A phenylalanine sits on a loop between helices of the target, an anti-sigma factor antagonist from Spirochaetota, and our binder, a nanobody, gathers hydrophobic side chains around it.

Target sequence: MDHLNITERQGDTYVMLEIIGTVNSYTYSDFQQRVYNLIERTNLVLDMARVSSLSSSGLGVLMSAVEIGQERGHRLYIMNPSEIVRMAIDSTGFPELFPIIRSLNEVR

Starting nanobody: QLQLVESGGGLVQAGGSLRLSCTASGSTWFAGWFRQGPGKEREFVAVISRSGRLTYYVDSVKGRFTISRDNAKNTLYLQMNSLKSEDTAVYYCAANADSINLPLYWGKGTRVTVSS

Backbone model:
């Protein structure tokens, strides 16, 4: 069974989730639930530096979270995306929709 | 595989308007427009999210172009107003198929020529 570990940290104006491992059809429900719940209520930073795999289901969660954030007035940030996450974002053809940051100092 | 067919291109006077359409053979997620002017690289123009609530435009078209979509018809639109000669290009529709891995597909393009 694929493994996904999500750790939550509270910031001043945001919550950060550190995402480690694989986001696929077996693990995405936990990823989706955590991401949607938080972006609905606060600014959200996803530290995706240690994501080893991102399925279309996982990418769909990111695409939907950007929209939920827009509706609620909350910002989604993708911090330090791993090469696989960056490739997935680029493969959408529209990376402009995903705010990418390198450090928490860039969170507004 | 997803098929994208653009239409609505043509010759128009500067200051005029055109509406481009792109019909997809199936459901799409993100969808957008790119263009390639004479002797130039293809450049991003606009994108719209699946719900239609999130849009982005290249700076040079903000306020003049409006992207929209009708998901019931699998159709993407680009309303182009206040056209300038620098808007002359082949316009390409591109979209992520609403399927496994969300692959990006491209149309063959429609030509827009803006005359002085």
């Amino acid at each position: 069974m694929d493994h996904l570990n999500i750790t939550e940290r509270q910031g001043d104006t945001y919550v950060m989730l550190e995402i480690i491992g694989t986001v696929n059809s077996y693990t995405y429900s936990d990823f989706q639930q955590r991401v949607y719940n938080l972006i609905e209520r606060t600014n959200l930073v996803l530290d995706m530096a240690r994501v080893s795999s991102l399925s279309s289901s996982g990418l769909g969660v990111l695409m939907s979270a950007v929209e939920i954030g827009q509706e609620r007035g909350h910002r989604l940030y993708i911090m330090n995306p791993s090469e696989i996450v960056r490739m997935a974002i680029d493969s959408t053809g529209f990376p402009e929709l995903f705010p990418i940051i390198r450090s928490l100092n860039e969170v507004r | 595989q997803l098929q994208l067919v653009e239409s609505g291109g043509g010759l128009v006077q500067a200051g005029g308007s055109l509406r481009l359409s792109c019909t997809a053979s199936g459901s799409t997620w993100f969808a957008g427009w790119f263009r390639q002017g004479p002797g130039k690289e293809r450049e991003f123009v606009a994108v719209i999210s699946r719900s239609g609530r999130l849009t982005y435009y290249v700076d040079s078209v903000k306020g003049r172009f409006t992207i929209s979509r009708d998901n019931a018809k699998n159709t993407l639109y680009l309303q182009m107003n206040s056209l300038k000669s620098e808007d002359t290009a082949v316009y390409y529709c591109a979209a992520n198929a609403d399927s496994i891995n969300l692959p990006l597909y491209w149309g063959k393009g429609t030509r827009v020529t803006v005359s002085s």

Numbering runs sequentially along each chain, without an antibody scheme. That phenylalanine, target Phe94, meets binder Phe30, Phe34, Phe44, Val47 and Leu104. A nearby target helix offers Gly60, Met63 and the acidic Glu67 and Glu71.

Every structure and outcome here is computed, and none is confirmed by experiment. Each candidate is built from, and compared with, the best design so far, called the template.

## Candidate 1

Problem: Is p.Asn96Ser beneficial, detrimental or neutral?

Solution: Detrimental, by prediction. Binder Asn96 hydrogen-bonds to the backbone of target Thr92. Serine may be too short to reach, though the candidate cannot be placed reliably. The template stays.

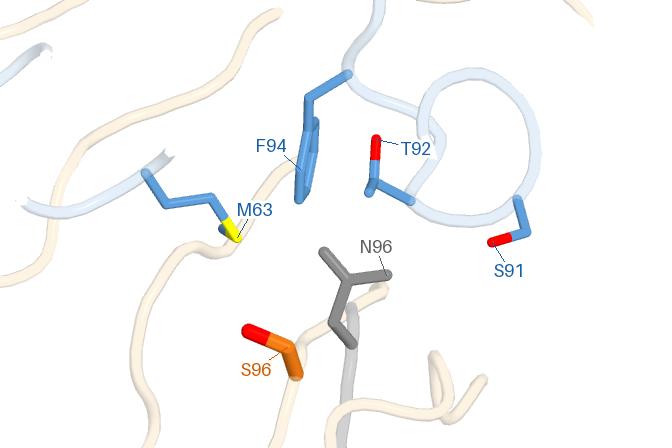
Replacement p.Asn96Ser, old side chain gray and new orange, with target Met63, Thr92 and Phe94 in blue. Each close-up shows one of several predicted models, with close polar atoms joined by dashes; only those that persist from model to model count as bonds in the text.

## Candidate 2

Problem: Does p.Trp29Val make a stronger or weaker binder?

Solution: Neither; it is predicted to be about on par. Binder Trp29 rests against target Gly60 and Met63, whereas valine only grazes Met63. The large ring apparently adds little in this template, which we keep.

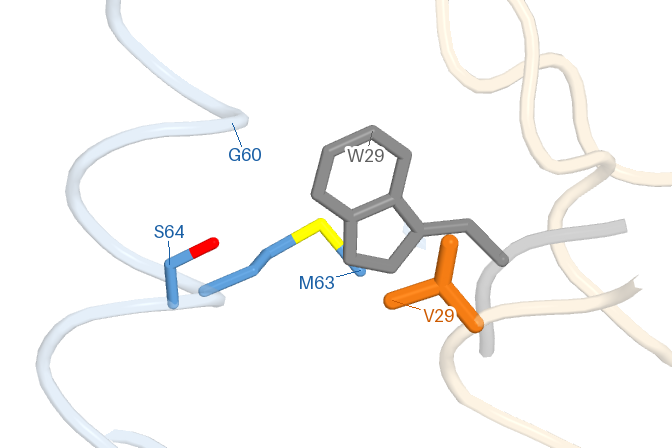
Replacement p.Trp29Val beside target Gly60, Met63 and Ser64.

## Candidate 3

Problem: Suppose we introduce p.Ala94Ile. What happens to binding?

Solution: It is expected to weaken. Binder Ala94 lightly brushes target Phe94, and with isoleucine no dependable arrangement emerges. A branched side chain may crowd the target's ring. Alanine stays.

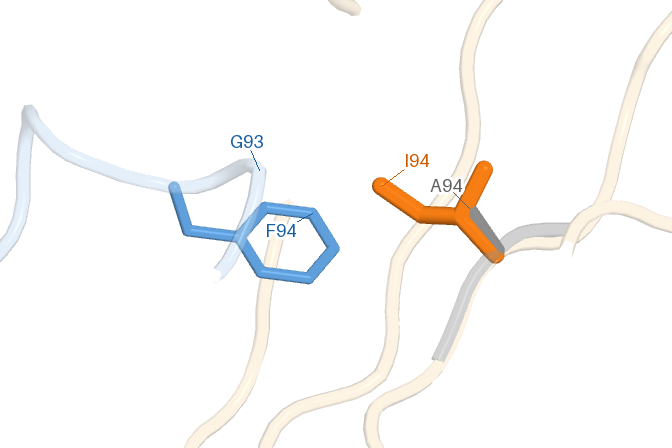
Replacement p.Ala94Ile, overlaid on the template's pose, near target Gly93 and Phe94.

## Candidate 4

Problem: Does p.Trp29Met/p.Phe30Val/p.Asn96Leu give better affinity?

Solution: No, predicted affinity is poorer, and the template stands. The binder gives up rings that cover target Gly60, Met63, Phe94 and Leu97, along with the amide that bonds to Thr92. The new contacts are uncertain, and we cannot blame any single replacement.

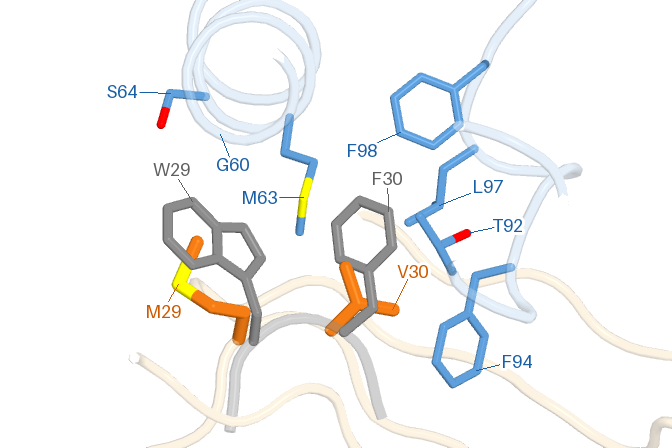
Replacements p.Trp29Met/p.Phe30Val with target Gly60, Met63, Phe94 and Leu97.

## Candidate 5

Problem: Does p.Ser51Arg/p.Tyr56Met/p.Ala94Asp weaken or strengthen the association?

Solution: It weakens the modelled association and is dropped. In the template, binder Ser51 skims target Glu67, binder Tyr56 leans on target Glu96, and binder Ala94 borders target Phe94. A charge beside that ring could be costly, but the replacements come together and yield no trustworthy geometry.

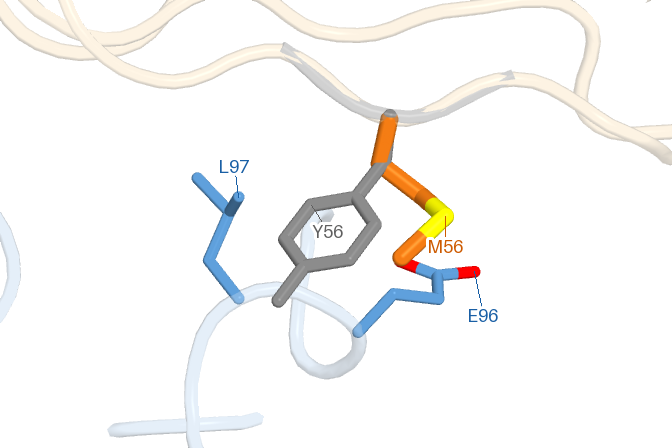
Replacement p.Tyr56Met, overlaid on the template's pose, near target Glu96 and Leu97.

## Candidate 6

Problem: Does the p.Phe30Pro candidate bind more tightly?

Solution: No, it is predicted to bind less tightly, so phenylalanine remains. Binder Phe30 spans target Met63, Phe94 and Leu97. Proline leaves the docking uncertain; it probably cannot cover this hydrophobic patch, and it may also distort the backbone.

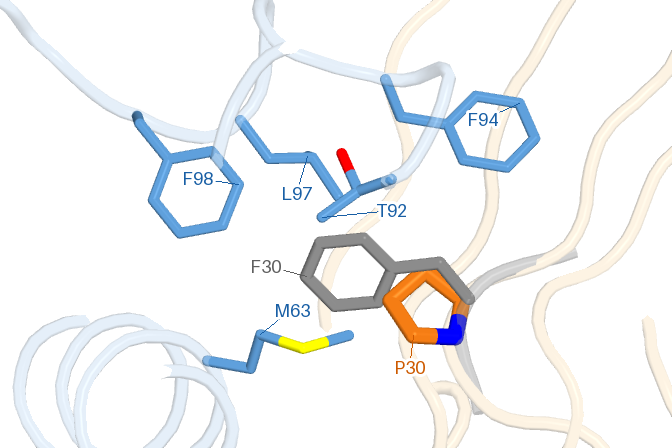
Replacement p.Phe30Pro, overlaid on the template's pose, with target Met63, Phe94 and Leu97.

## Candidate 7

Problem: Which label fits p.Ala31Met/p.Gly32Trp/p.Leu104Ser: beneficial, detrimental or neutral?

Solution: Detrimental, as computed, and we keep the template. Binder Ala31 and Gly32 just reach target Phe94, while binder Leu104 lies against target Gly93 and Phe94. Either added bulk or the lost leucine could hurt; the candidate has no reliable placement, and the causes remain entangled.

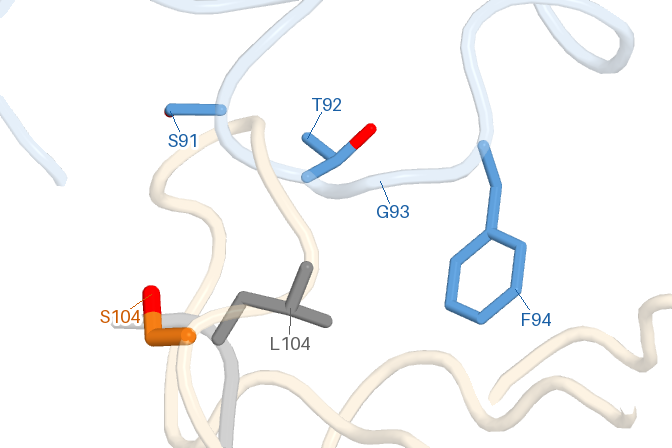
Replacement p.Leu104Ser, overlaid on the template's pose, beside target Gly93 and Phe94.

## Candidate 8

Problem: Is the p.Ser99Met candidate a stronger or weaker binder?

Solution: Stronger, by prediction, and it becomes the template. Binder Ser99, in the third binding loop, has no consistent partner, while the longer methionine lightly touches target Tyr36, Gly60 and Ser64. Meanwhile binder Trp29 loses its packing with target Gly60, and binder Arg50 and Asn96 lose hydrogen bonds to target Glu67 and Thr92, respectively. These contacts do not readily explain the gain.

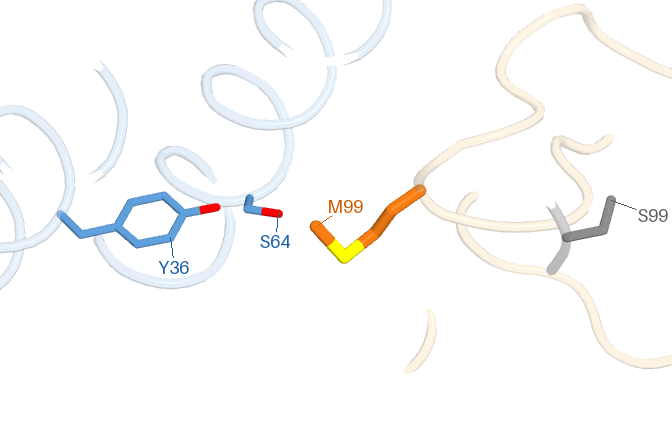
Replacement p.Ser99Met near target Tyr36 and Ser64, with the old binder overlaid on the new pose.

## Candidate 9

Problem: Suppose p.Asn96His is introduced. How does binding respond?

Solution: It is expected to improve, and histidine joins the template. By now binder Asn96 only brushes target Met63, Thr92 and Phe94. Histidine restores the hydrogen bond to the Thr92 backbone and settles against Thr92 and Phe94. A polar ring plausibly suits a spot where backbone lies beside an aromatic side chain.

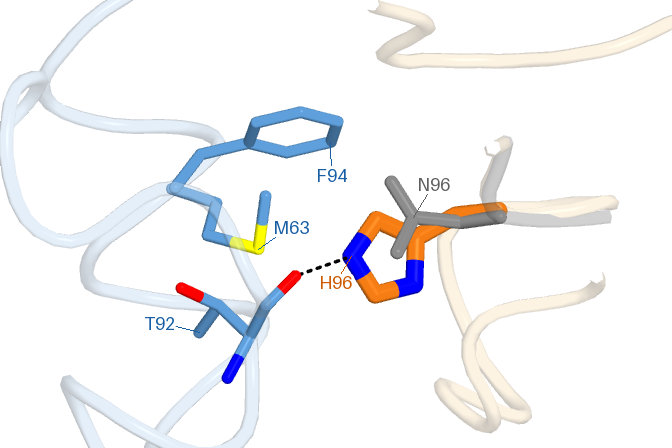
Replacement p.Asn96His with target Met63, Thr92 and Phe94.

## Candidate 10

Problem: Does p.Phe30Met/p.Tyr56Phe/p.Leu104Lys improve on the template's affinity?

Solution: No, computed affinity is far poorer, and nothing carries forward. The binder loses a ring against target Met63, Phe94 and Leu97, sheds a hydroxyl from the residue facing Glu96, and gains a charge where leucine meets Phe94. No credible complex results, and this candidate alone cannot separate the effects.

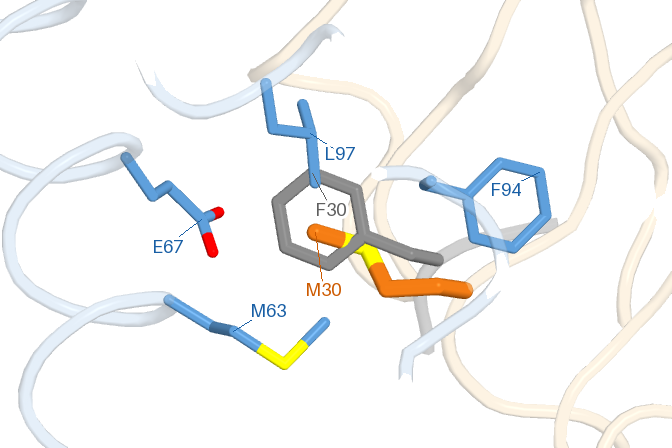
Replacement p.Phe30Met with target Met63, Phe94 and Leu97.

## Candidate 11

Problem: Does p.Leu54Gln strengthen or weaken the association?

Solution: It greatly weakens the predicted association, so leucine stays. Both binder side chains lie against target Gln70, and the contacts leave the loss unexplained. Perhaps this part of the helix prefers a nonpolar neighbor.

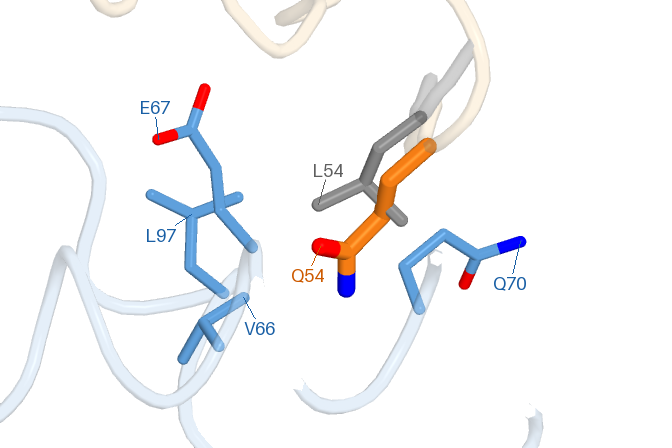
Replacement p.Leu54Gln among target Val66, Glu67, Gln70 and Leu97.

## Candidate 12

Problem: Does p.Trp29Tyr make binding tighter?

Solution: No, modelled binding is much looser, and tryptophan stays. In the current template, binder Trp29 covers target Gly60, Met63 and Ser64 and hydrogen-bonds to Glu67. Tyrosine keeps only Met63. Why is valine tolerated in candidate 2? Probably because tryptophan does less in that earlier template.

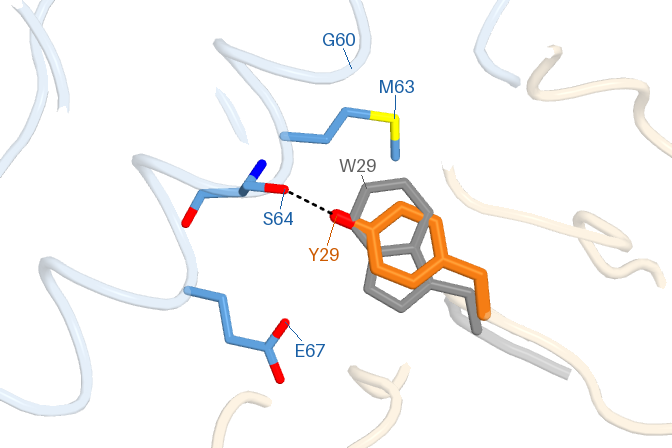
Replacement p.Trp29Tyr facing target Gly60, Met63, Ser64 and Glu67.

## Candidate 13

Problem: Would you call p.Val47Tyr beneficial, detrimental or neutral?

Solution: Strongly detrimental, by prediction, so valine remains. Binder Val47 nestles against target Phe94, and the candidate finds no convincing fit. As with isoleucine at binder position 94, we may infer that space around this ring is limited.

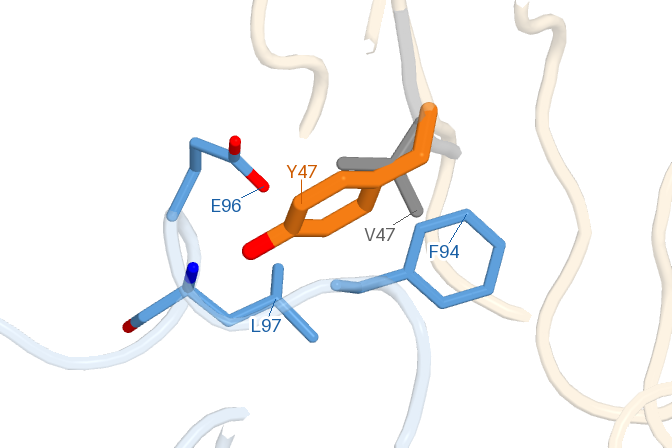
Replacement p.Val47Tyr, overlaid on the template's pose, near target Phe94, Glu96 and Leu97.

## Candidate 14

Problem: Does p.Phe30Met alone give a stronger or weaker binder?

Solution: A far weaker one, as computed, and the template holds. The ring's contacts with target Met63, Phe94 and Leu97 give way to an uncertain arrangement. This replacement could by itself account for candidate 10. Since methionine is also hydrophobic, the ring's shape probably matters.

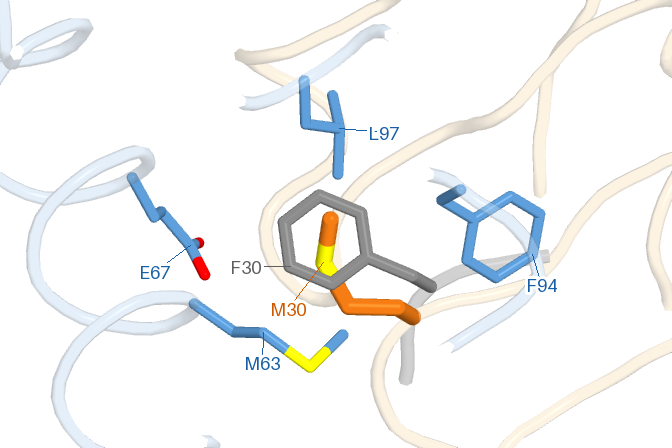
Replacement p.Phe30Met beside target Met63, Glu67, Phe94 and Leu97.

## Candidate 15

Problem: Suppose we make p.Trp29Lys. What becomes of binding?

Solution: It is expected to weaken sharply, and we keep tryptophan. Lysine might seem a partner for target Glu67, yet it only grazes Glu67 and Ser64, giving up the ring's packing and hydrogen bond. Binder Leu102 and Leu104 also lose their hold on target Leu59 and Phe94, respectively. Charge appears a poor substitute for broad coverage.

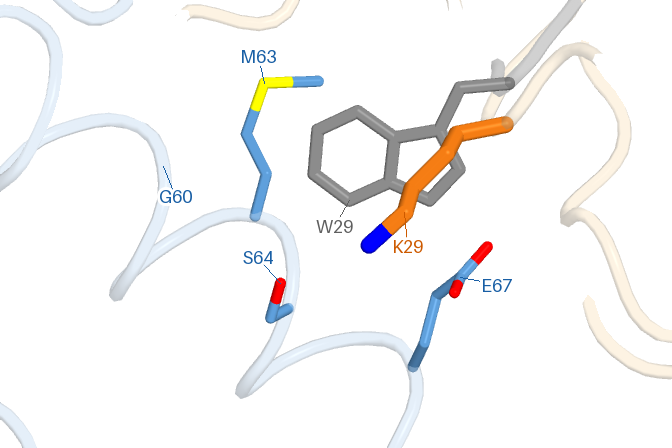
Replacement p.Trp29Lys facing target Gly60, Met63, Ser64 and Glu67.

## Candidate 16

Problem: Does p.Arg50Trp/p.Arg53Lys/p.Ile100Phe give better affinity?

Solution: Yes, predicted affinity is better, and all three replacements carry forward. Binder Lys53 forms a salt bridge with target Glu71, which Arg53 only brushes in the template. Where Ile100 skims target Ser56, binder Phe100 makes a backbone hydrogen bond to it and rests on target Ser57. Binder Trp50 has no steady partner, losing arginine's faint touch on target Glu67.

Target Glu67 also gains hydrogen bonds from binder Ser49 and Ser51 and packing from Leu54, while binder Trp29 loses its bond to Glu67 and its packing with target Ser64. No single replacement can take the credit.

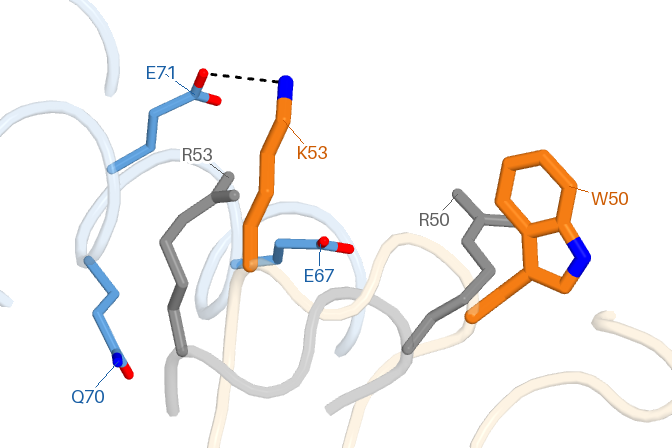
Replacements p.Arg50Trp/p.Arg53Lys near target Glu67, Gln70 and Glu71.

## What the target wants

The best design is candidate 16, carrying p.Arg50Trp/p.Arg53Lys/p.Asn96His/p.Ser99Met/p.Ile100Phe. It is predicted to bind far better than the start, with moderate confidence in its interface.

Final sequence: QLQLVESGGGLVQAGGSLRLSCTASGSTWFAGWFRQGPGKEREFVAVISWSGKLTYYVDSVKGRFTISRDNAKNTLYLQMNSLKSEDTAVYYCAAHADMFNLPLYWGKGTRVTVSS

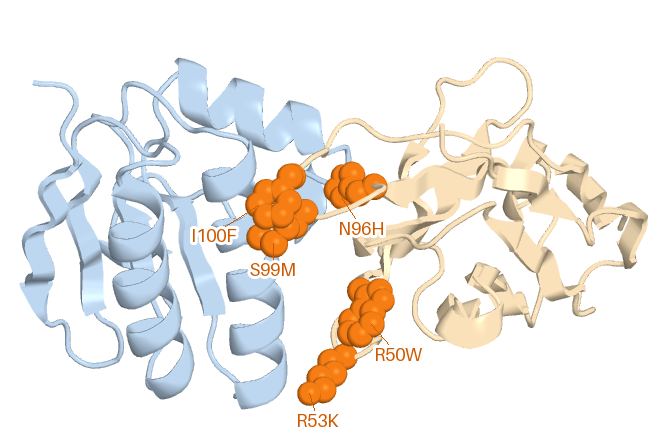
The final complex, target pale blue and binder pale orange, with side chains that differ from the start as orange spheres.

The predictions favor a snug hydrophobic enclosure for target Phe94, with aromatic Phe30, compact Val47 and small Ala94 on the binder. Binder Phe34, Phe44 and Leu104 complete it, though none is tested alone. At its edge they favor binder His96, which both packs and bonds to the backbone of target Thr92.

Along the target helix, they favor the binder's broad Trp29 and nonpolar Leu54 and Met99. Binder Ser49, Ser51 and Lys53 supply polar partners for target Glu67 and Glu71, although Lys53 is supported only together with Trp50 and Phe100.

They disfavor extra bulk around target Phe94 and, on the binder, losing the aromatic ring at 30, serine at 96, glutamine at 54, and tyrosine or lysine at 29 once tryptophan is broadly engaged.